How does a nanobody hold on to a surface that is both greasy and charged? Exposed aromatic and aliphatic side chains call for close packing away from water, while the lysines and aspartates among them need either water or a polar partner. That is the problem posed by this site on a DUF4327 domain-containing protein from Phormidium, where helices and neighboring loops put both kinds of chemistry side by side.

The target sequence, which may be one domain of the protein, is: MNHQVIHPMVKVQRQVRSLVDSEIVKPGDRIWKIAFLFGDDWTRIKQELLEFEFSMQDPLSELLAVEVWEEEDE

Our starting nanobody is: QVQLVESGGGLVQAGGSLRLSCAASGRTSSIAAMGWFRQAQGKEREFVATILFDDGDTYYTNSVKGRFTISRDDATNTVYLQMNSLKPEDTAIYYCAALGPDDDDSDNEAGFELYWGQGTQVTVSS

Folding the sequences together gives this model.
């Protein structure tokens, strides 16, 4: 049983951080560059980014800098 | 708003080659990237390749590296996927995708959408 609920933005940040760590993208790349890597998930990812008021022209480093509290245990 | 038309699919024997084409029309001047996905029967659609329009960089899923090449016609918003050394596991519907402006966005800041073509079938027989 999973004991932790992860905020959607934290999940996005982990996926993007993995891409940066693998040197597939750079922290200075604009957010839109990850759209193809998310594919069918892109609509959901875009909605999360817009809720945090990101622009597709913002660098990935700003997305990674967002401080989001982890969800509490149930 | 962007419309995509794929062509070039078909039946080919293992080891063979095919070249897919995708022509974009509509609001094409703001397209940031184009690429290809594929969906095998009973599976989720997966990323294959993309070319970024700002710098020409290309990215490929690992299973196609060295065999597939994405390219762009500099004069048009047309991209190609050259598929060599085809294997039965490459059998899928191949979808063209483009990253372009949101239809309801009157400026270029709100976001981009992935626009999808209707798909073209590629079947690789052993």
């Amino acid at each position: 049983m999973n004991h932790q609920v992860i905020h959607p933005m934290v999940k996005v940040q982990r996926q993007v951080r993995s891409l940066v760590d693998s040197e597939i993208v750079k922290p200075g790349d604009r957010i839109w560059k990850i759209a193809f890597l998310f594919g069918d998930d892109w609509t959901r990812i875009k909605q999360e980014l817009l809720e945090f008021e990101f622009s597709m022209q913002d660098p990935l480093s700003e997305l990674l800098a967002v401080e989001v509290w982890e969800e509490e245990d149930e | 708003q962007v419309q995509l038309v794929e062509s070039g699919g078909g039946l080919v024997q293992a080891g063979g080659s095919l070249r897919l084409s995708c022509a974009a029309s509509g609001r094409t001047s703001s397209i940031a990237a184009m690429g290809w996905f594929r969906q095998a029967q009973g599976k989720e659609r997966e990323f294959v390749a993309t070319i970024l329009f700002d710098d020409g960089d290309t990215y490929y899923t690992n299973s196609v590296k060295g065999r597939f090449t994405i390219s762009r016609d500099d004069a048009t918003n047309t991209v190609y996927l050259q598929m060599n050394s085809l294997k039965p596991e490459d059998t899928a519907i191949y979808y063209c995708a483009a990253l372009g402006p949101d239809d309801d966005d009157s400026d270029n800041e709100a976001g981009f959408e992935l626009y999808w073509g209707q798909g073209t079938q590629v079947t690789v027989s052993s």

Residues are numbered sequentially along each chain, without an antibody numbering scheme. Every structure and outcome here is computed, so stronger and weaker describe predicted interfaces rather than measured affinities.

At the outset, the target's F36 is surrounded by the binder's A33, F37, F47, T50, A97, L99 and L114. The target's W32 lies against residues from all three CDRs, the nanobody's variable loops. Binder D54 forms a salt bridge with target K33, binder R45 with target D40, and binder D102 and E113 with target K46. Each step makes one change to the parent sequence, meaning the best design so far.

## Step 1: A32G

We begin in CDR1 with A32G, and the modelled interaction is about as strong as before. Alanine rests against the target's W32, whereas glycine, lacking the methyl group, only grazes it. Elsewhere, binder E109 gains contacts with target L50 and S55, and binder D102 loses its salt bridge to target K46. Either the methyl contributes little or these shifts offset its loss. We keep the parent sequence.

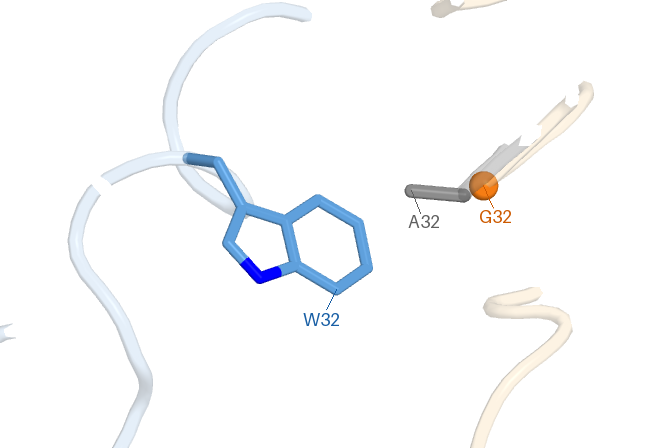
A32G beside the target's W32, with the old side chain in gray, the new one in orange and target residues in blue. In every panel, a dashed line is a polar contact in that particular model; only those that persist from model to model count as bonds in the text.

## Step 2: D55S

D55S, in CDR2, makes no real difference to the modelled interaction. The aspartate is only in marginal contact with the target's K33, and serine finds no lasting partner. With no salt bridge here in this parent, there seems to be little to lose. The change is set aside.

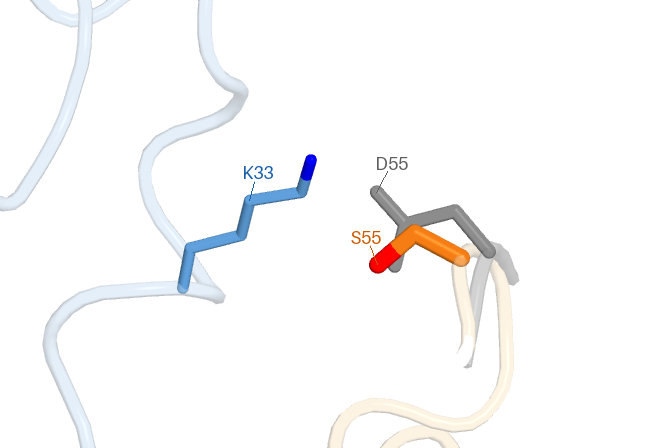
The binder's D55S change, shown with target K33.

## Step 3: N108S

With N108S in CDR3, the modelled interaction holds level. Asparagine brushes the target's Q57, and serine brushes M56 and Q57. Neither polar side chain engages this loop firmly, which suggests a peripheral position. N108 stays.

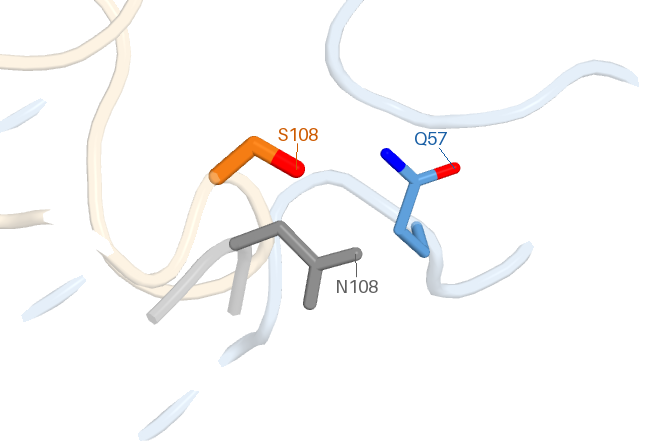
Binder position 108 with the N108S change, near target Q57.

## Step 4: E109S

Next door, E109S leaves the modelled interaction essentially unchanged. The glutamate just reaches the target's S55 and M56, while the shorter serine makes no consistent contact. Such a light touch is apparently dispensable, and the parent sequence stands.

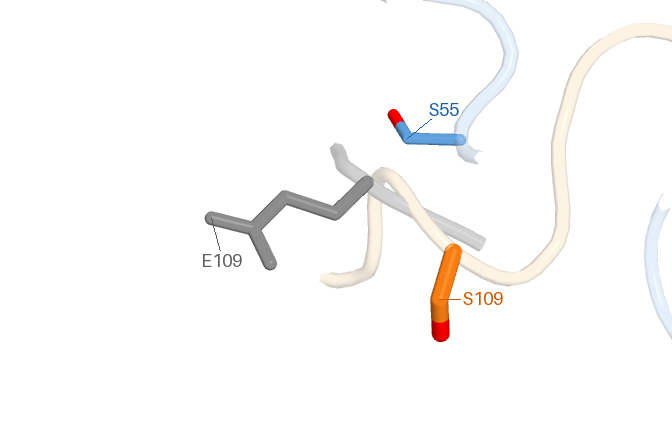
A close view of E109S and the target's S55.

## Step 5: A97D

A97D, at the base of CDR3, neither strengthens nor weakens the modelled interaction appreciably. Both side chains lie against the target's F36, and binder E109 picks up a hydrogen bond to target S55. We might expect a penalty for placing a carboxylate beside a hydrophobic ring, and the contacts do not show why it is tolerated. We continue with alanine.

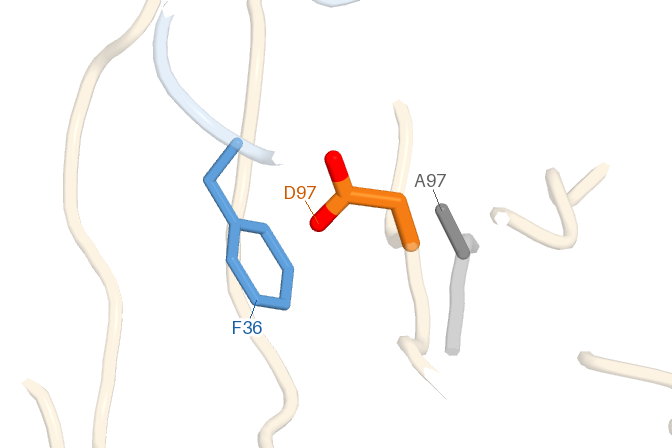
The A97D change next to target F36.

## Step 6: L114Y

When we make L114Y in CDR3, the modelled interaction gets weaker. Leucine fits against the target's F36, G39 and W42. With tyrosine, the binder cannot be placed reliably, so we cannot say what the new ring touches. It may be too bulky for this space, or its hydroxyl may lack a partner, but both ideas are conjecture. Leucine remains.

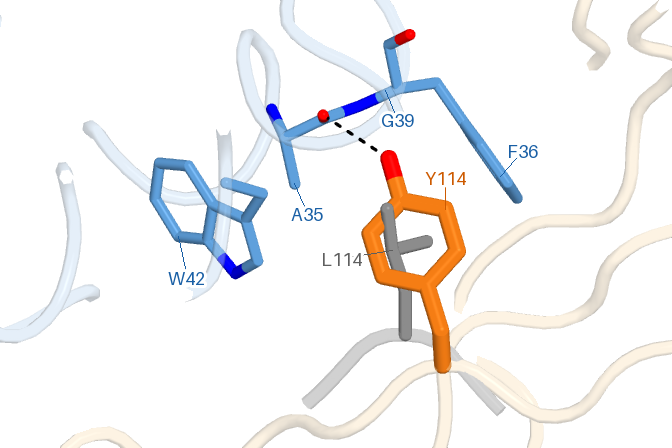
L114Y among the target's A35, F36, G39 and W42.

## Step 7: D57R

D57R reverses a charge in CDR2, and the modelled interaction gets much stronger. The aspartate has no persistent contact with the target, but arginine reaches the target's D29 and forms a salt bridge. It also comes near the positive charges of target K26 and K33, which should be unfavorable.

The new pairing plausibly outweighs that repulsion. Removing an acid from a loop that already carries D54 and D55 may help as well. This design becomes the parent sequence.

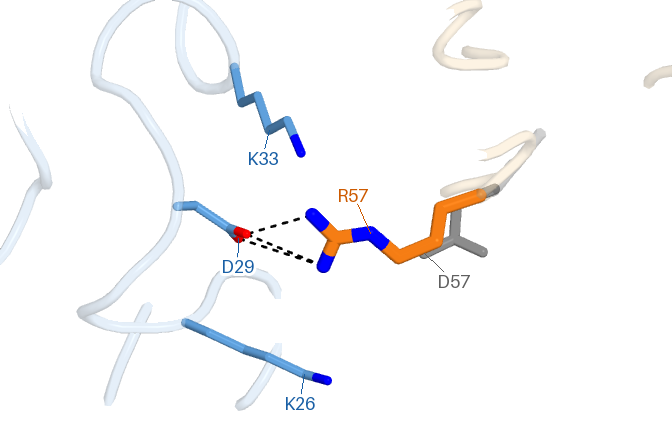
D57R with the target's K26, D29 and K33.

## Step 8: D55L

After D55L, the modelled interaction is much weaker. In the parent that carries R57, binder D55 now forms a salt bridge with target K33. Leucine cannot replace that pairing and settles against nothing on the target. Binder D54 also loses its packing against target W32, and binder W116 its contact with target D40.

The likely lesson is that a hydrophobic group is a poor substitute for a lysine's charged partner, with effects that can spread beyond one position. We retain D55.

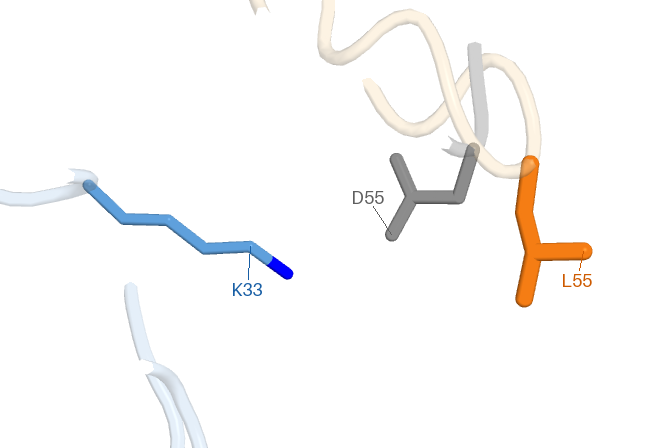
The binder's D55L change beside target K33.

## Step 9: L52W

The modelled interaction gets stronger with L52W, also in CDR2. In the current parent, leucine packs against the target's K33. Tryptophan lies against both W32 and K33 and makes a hydrogen bond to the K33 backbone. Binder Y59 additionally comes into contact with target L37.

An indole offers a broad nonpolar face together with an NH donor. That combination seems well suited to a helix presenting an aromatic ring, a lysine's hydrocarbon stem and an accessible backbone carbonyl. W52 joins R57 in the parent sequence.

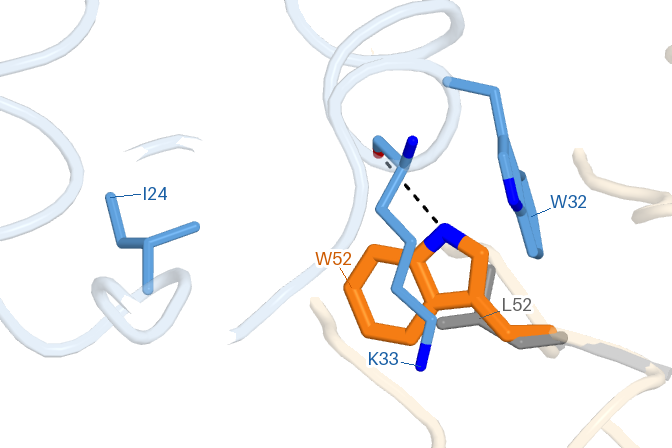
L52W shown with target residues I24, W32 and K33.

## Step 10: Y59L

Y59L, at the end of CDR2, yields a modelled interaction of similar strength. Tyrosine and leucine both pack against the target's I24 and L37. These aliphatic partners appear to accept either nonpolar surface, with no particular need for a ring or hydroxyl. The parent keeps its tyrosine.

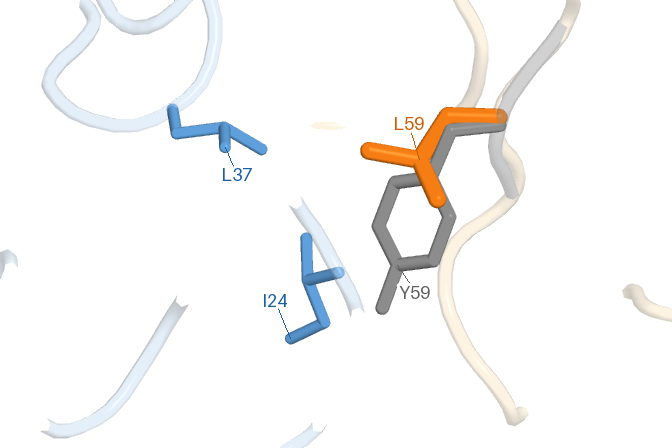
Y59L against the target's I24 and L37.

## Step 11: A98F

Back in CDR3, A98F has little effect on the modelled interaction. Alanine scarcely meets the target's F36, and phenylalanine does no more, so the added bulk apparently supplies no useful packing. The hydrogen bond that binder E109 makes to target S55 in this parent disappears without an evident cost. We do not carry the change forward.

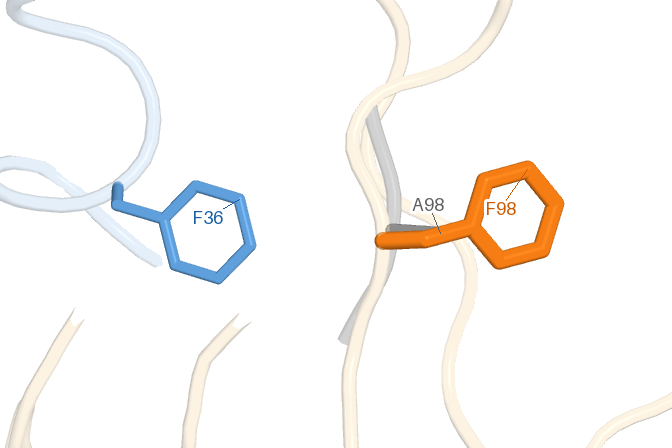
The A98F change, with target F36 drawn.

## Step 12: D55S

We make D55S again, now alongside W52 and R57, and the modelled interaction gets weaker. Serine gives up the aspartate's salt bridge to target K33 and stays only in faint contact. The bond from binder E109 to target S55 goes too, although its loss was tolerated in the previous step.

Compare step 2, where the same change was neutral and there was no salt bridge to break. The value of binder D55 seems to depend on whether its surroundings let it pair with the lysine. It stays in the parent sequence.

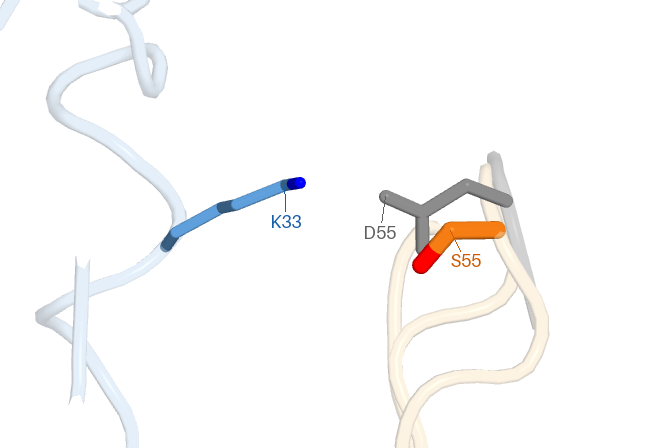
D55S in the binder, shown alongside the target's K33.

## Step 13: L99R

L99R, in CDR3, makes the modelled interaction much weaker. Leucine nestles against the target's W32, A35 and F36. Arginine still touches the aromatic residues but loses A35, and the bond between binder E109 and target S55 is absent again.

Arginine gains no salt bridge here, unlike at binder position 57. Bringing an unpaired charge into this hydrophobic patch probably costs hydration while also spoiling the fit. We stay with L99.

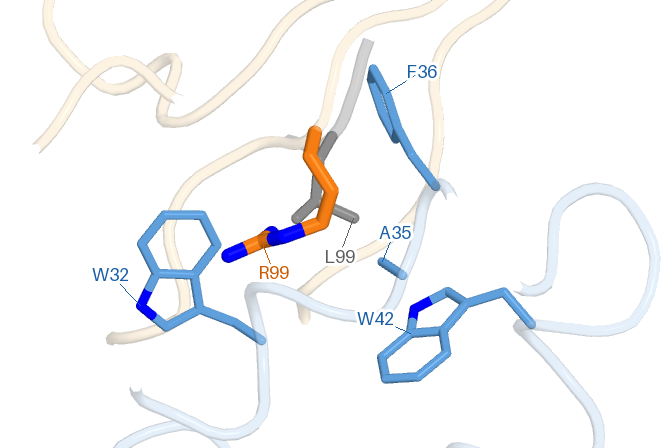
L99R amid target residues W32, A35, F36 and W42.

## Step 14: E109H

For E109H in CDR3, the modelled interaction comes out about the same. Glutamate makes a hydrogen bond to the target's S55, whereas histidine has no stable target contact. This direct test supports the idea that the bond contributes little, perhaps because water can satisfy the same groups. The parent sequence is unchanged.

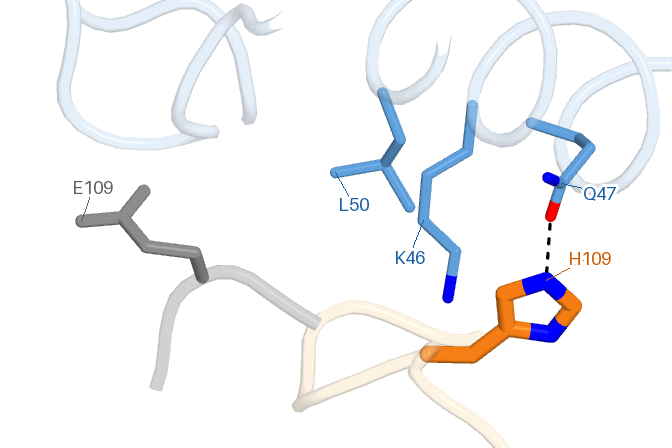
E109H with target K46, Q47 and L50, the old binder being laid onto the new pose.

## Step 15: F112T

The CDR3 change F112T leaves the strength of the modelled interaction roughly where it was. Phenylalanine packs against the target's W32 and M56, with a backbone hydrogen bond to W42. Threonine loses W32, preserves the M56 and W42 contacts, and adds hydrogen bonding to target K46, including through the backbone.

Meanwhile, binder E113 loses its salt bridge to K46, and binder E109 its bond to target S55. The gains and losses may roughly cancel. We keep phenylalanine.

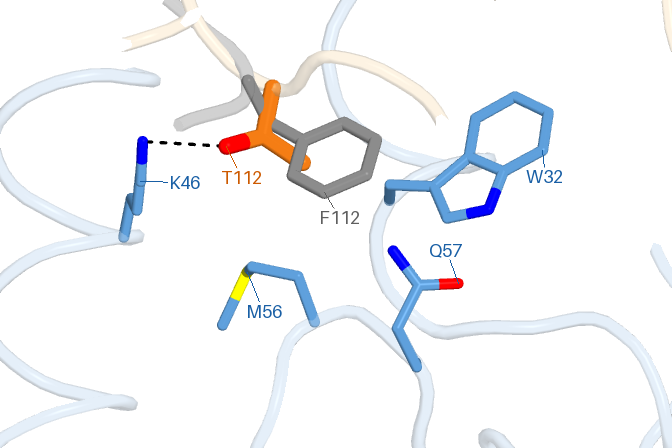
F112T with the target's W32, K46, M56 and Q57.

## Step 16: L114I

With L114I, the modelled interaction gets stronger. Both isomers pack against the target's F36, G39 and W42, so the identity of the partners does not explain the gain. Isoleucine branches closer to the backbone, which may improve the fit or steady this stretch of CDR3. Together with the tyrosine result, this suggests a space that is sensitive to shape and suits a compact aliphatic group. I114 enters the parent sequence.

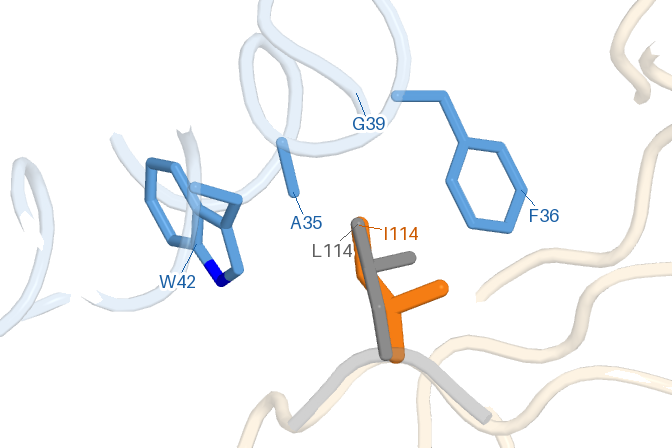
L114I beside target residues A35, F36, G39 and W42.

## Step 17: F112W

F112W produces no appreciable shift in the modelled interaction. Like phenylalanine, tryptophan packs against the target's W32 and M56 and keeps the backbone hydrogen bond to W42. The larger ring finds no new partner. Since threonine preserves the M56 and W42 contacts too, those may matter more than aromatic size. F112 is retained.

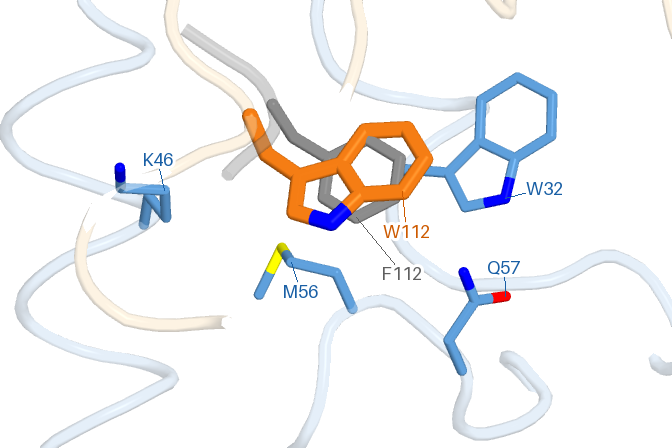
A close view of F112W with target W32, K46, M56 and Q57.

## What the target asks of a binder

The best design overall carries L52W, D57R and L114I, and its modelled interaction is much stronger than that of the starting nanobody, with a confidently predicted interface.

Its sequence is: QVQLVESGGGLVQAGGSLRLSCAASGRTSSIAAMGWFRQAQGKEREFVATIWFDDGRTYYTNSVKGRFTISRDDATNTVYLQMNSLKPEDTAIYYCAALGPDDDDSDNEAGFEIYWGQGTQVTVSS

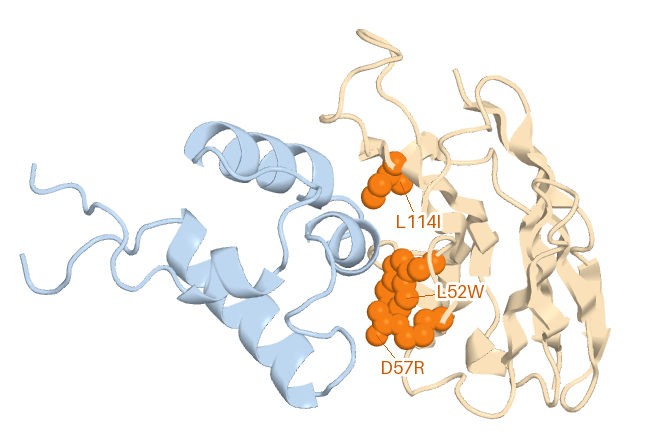
The whole final complex, with the target in pale blue, the binder in pale orange and the side chains that differ from the start as orange spheres.

The predictions favor a well-fitted hydrophobic center around the target's W32, A35, F36 and W42. On the binder, that means leucine rather than arginine at 99, and a compact branched side chain at 114, where isoleucine does better than leucine and tyrosine does worse. At binder position 52 they favor tryptophan, which in the final model covers target V25, W32 and K33 and bonds to the K33 backbone.

Beside that center, they favor matched charges: arginine at binder position 57 for target D29 and, in that setting, aspartate at binder position 55 for target K33. The final model also has binder A33, F37, F47 and T50 against target F36, and salt bridges from binder D54, R45 and E113 to target K33, D40 and K46, respectively. Those binder positions are never varied, so their individual importance is untested.

Binder positions 32, 59, 97, 98, 108, 109 and 112 tolerate the changes tried, without a predicted gain. What the predictions discourage is an unpaired charge at 99, the loss of an engaged aspartate at 55, and a bulky tyrosine at 114.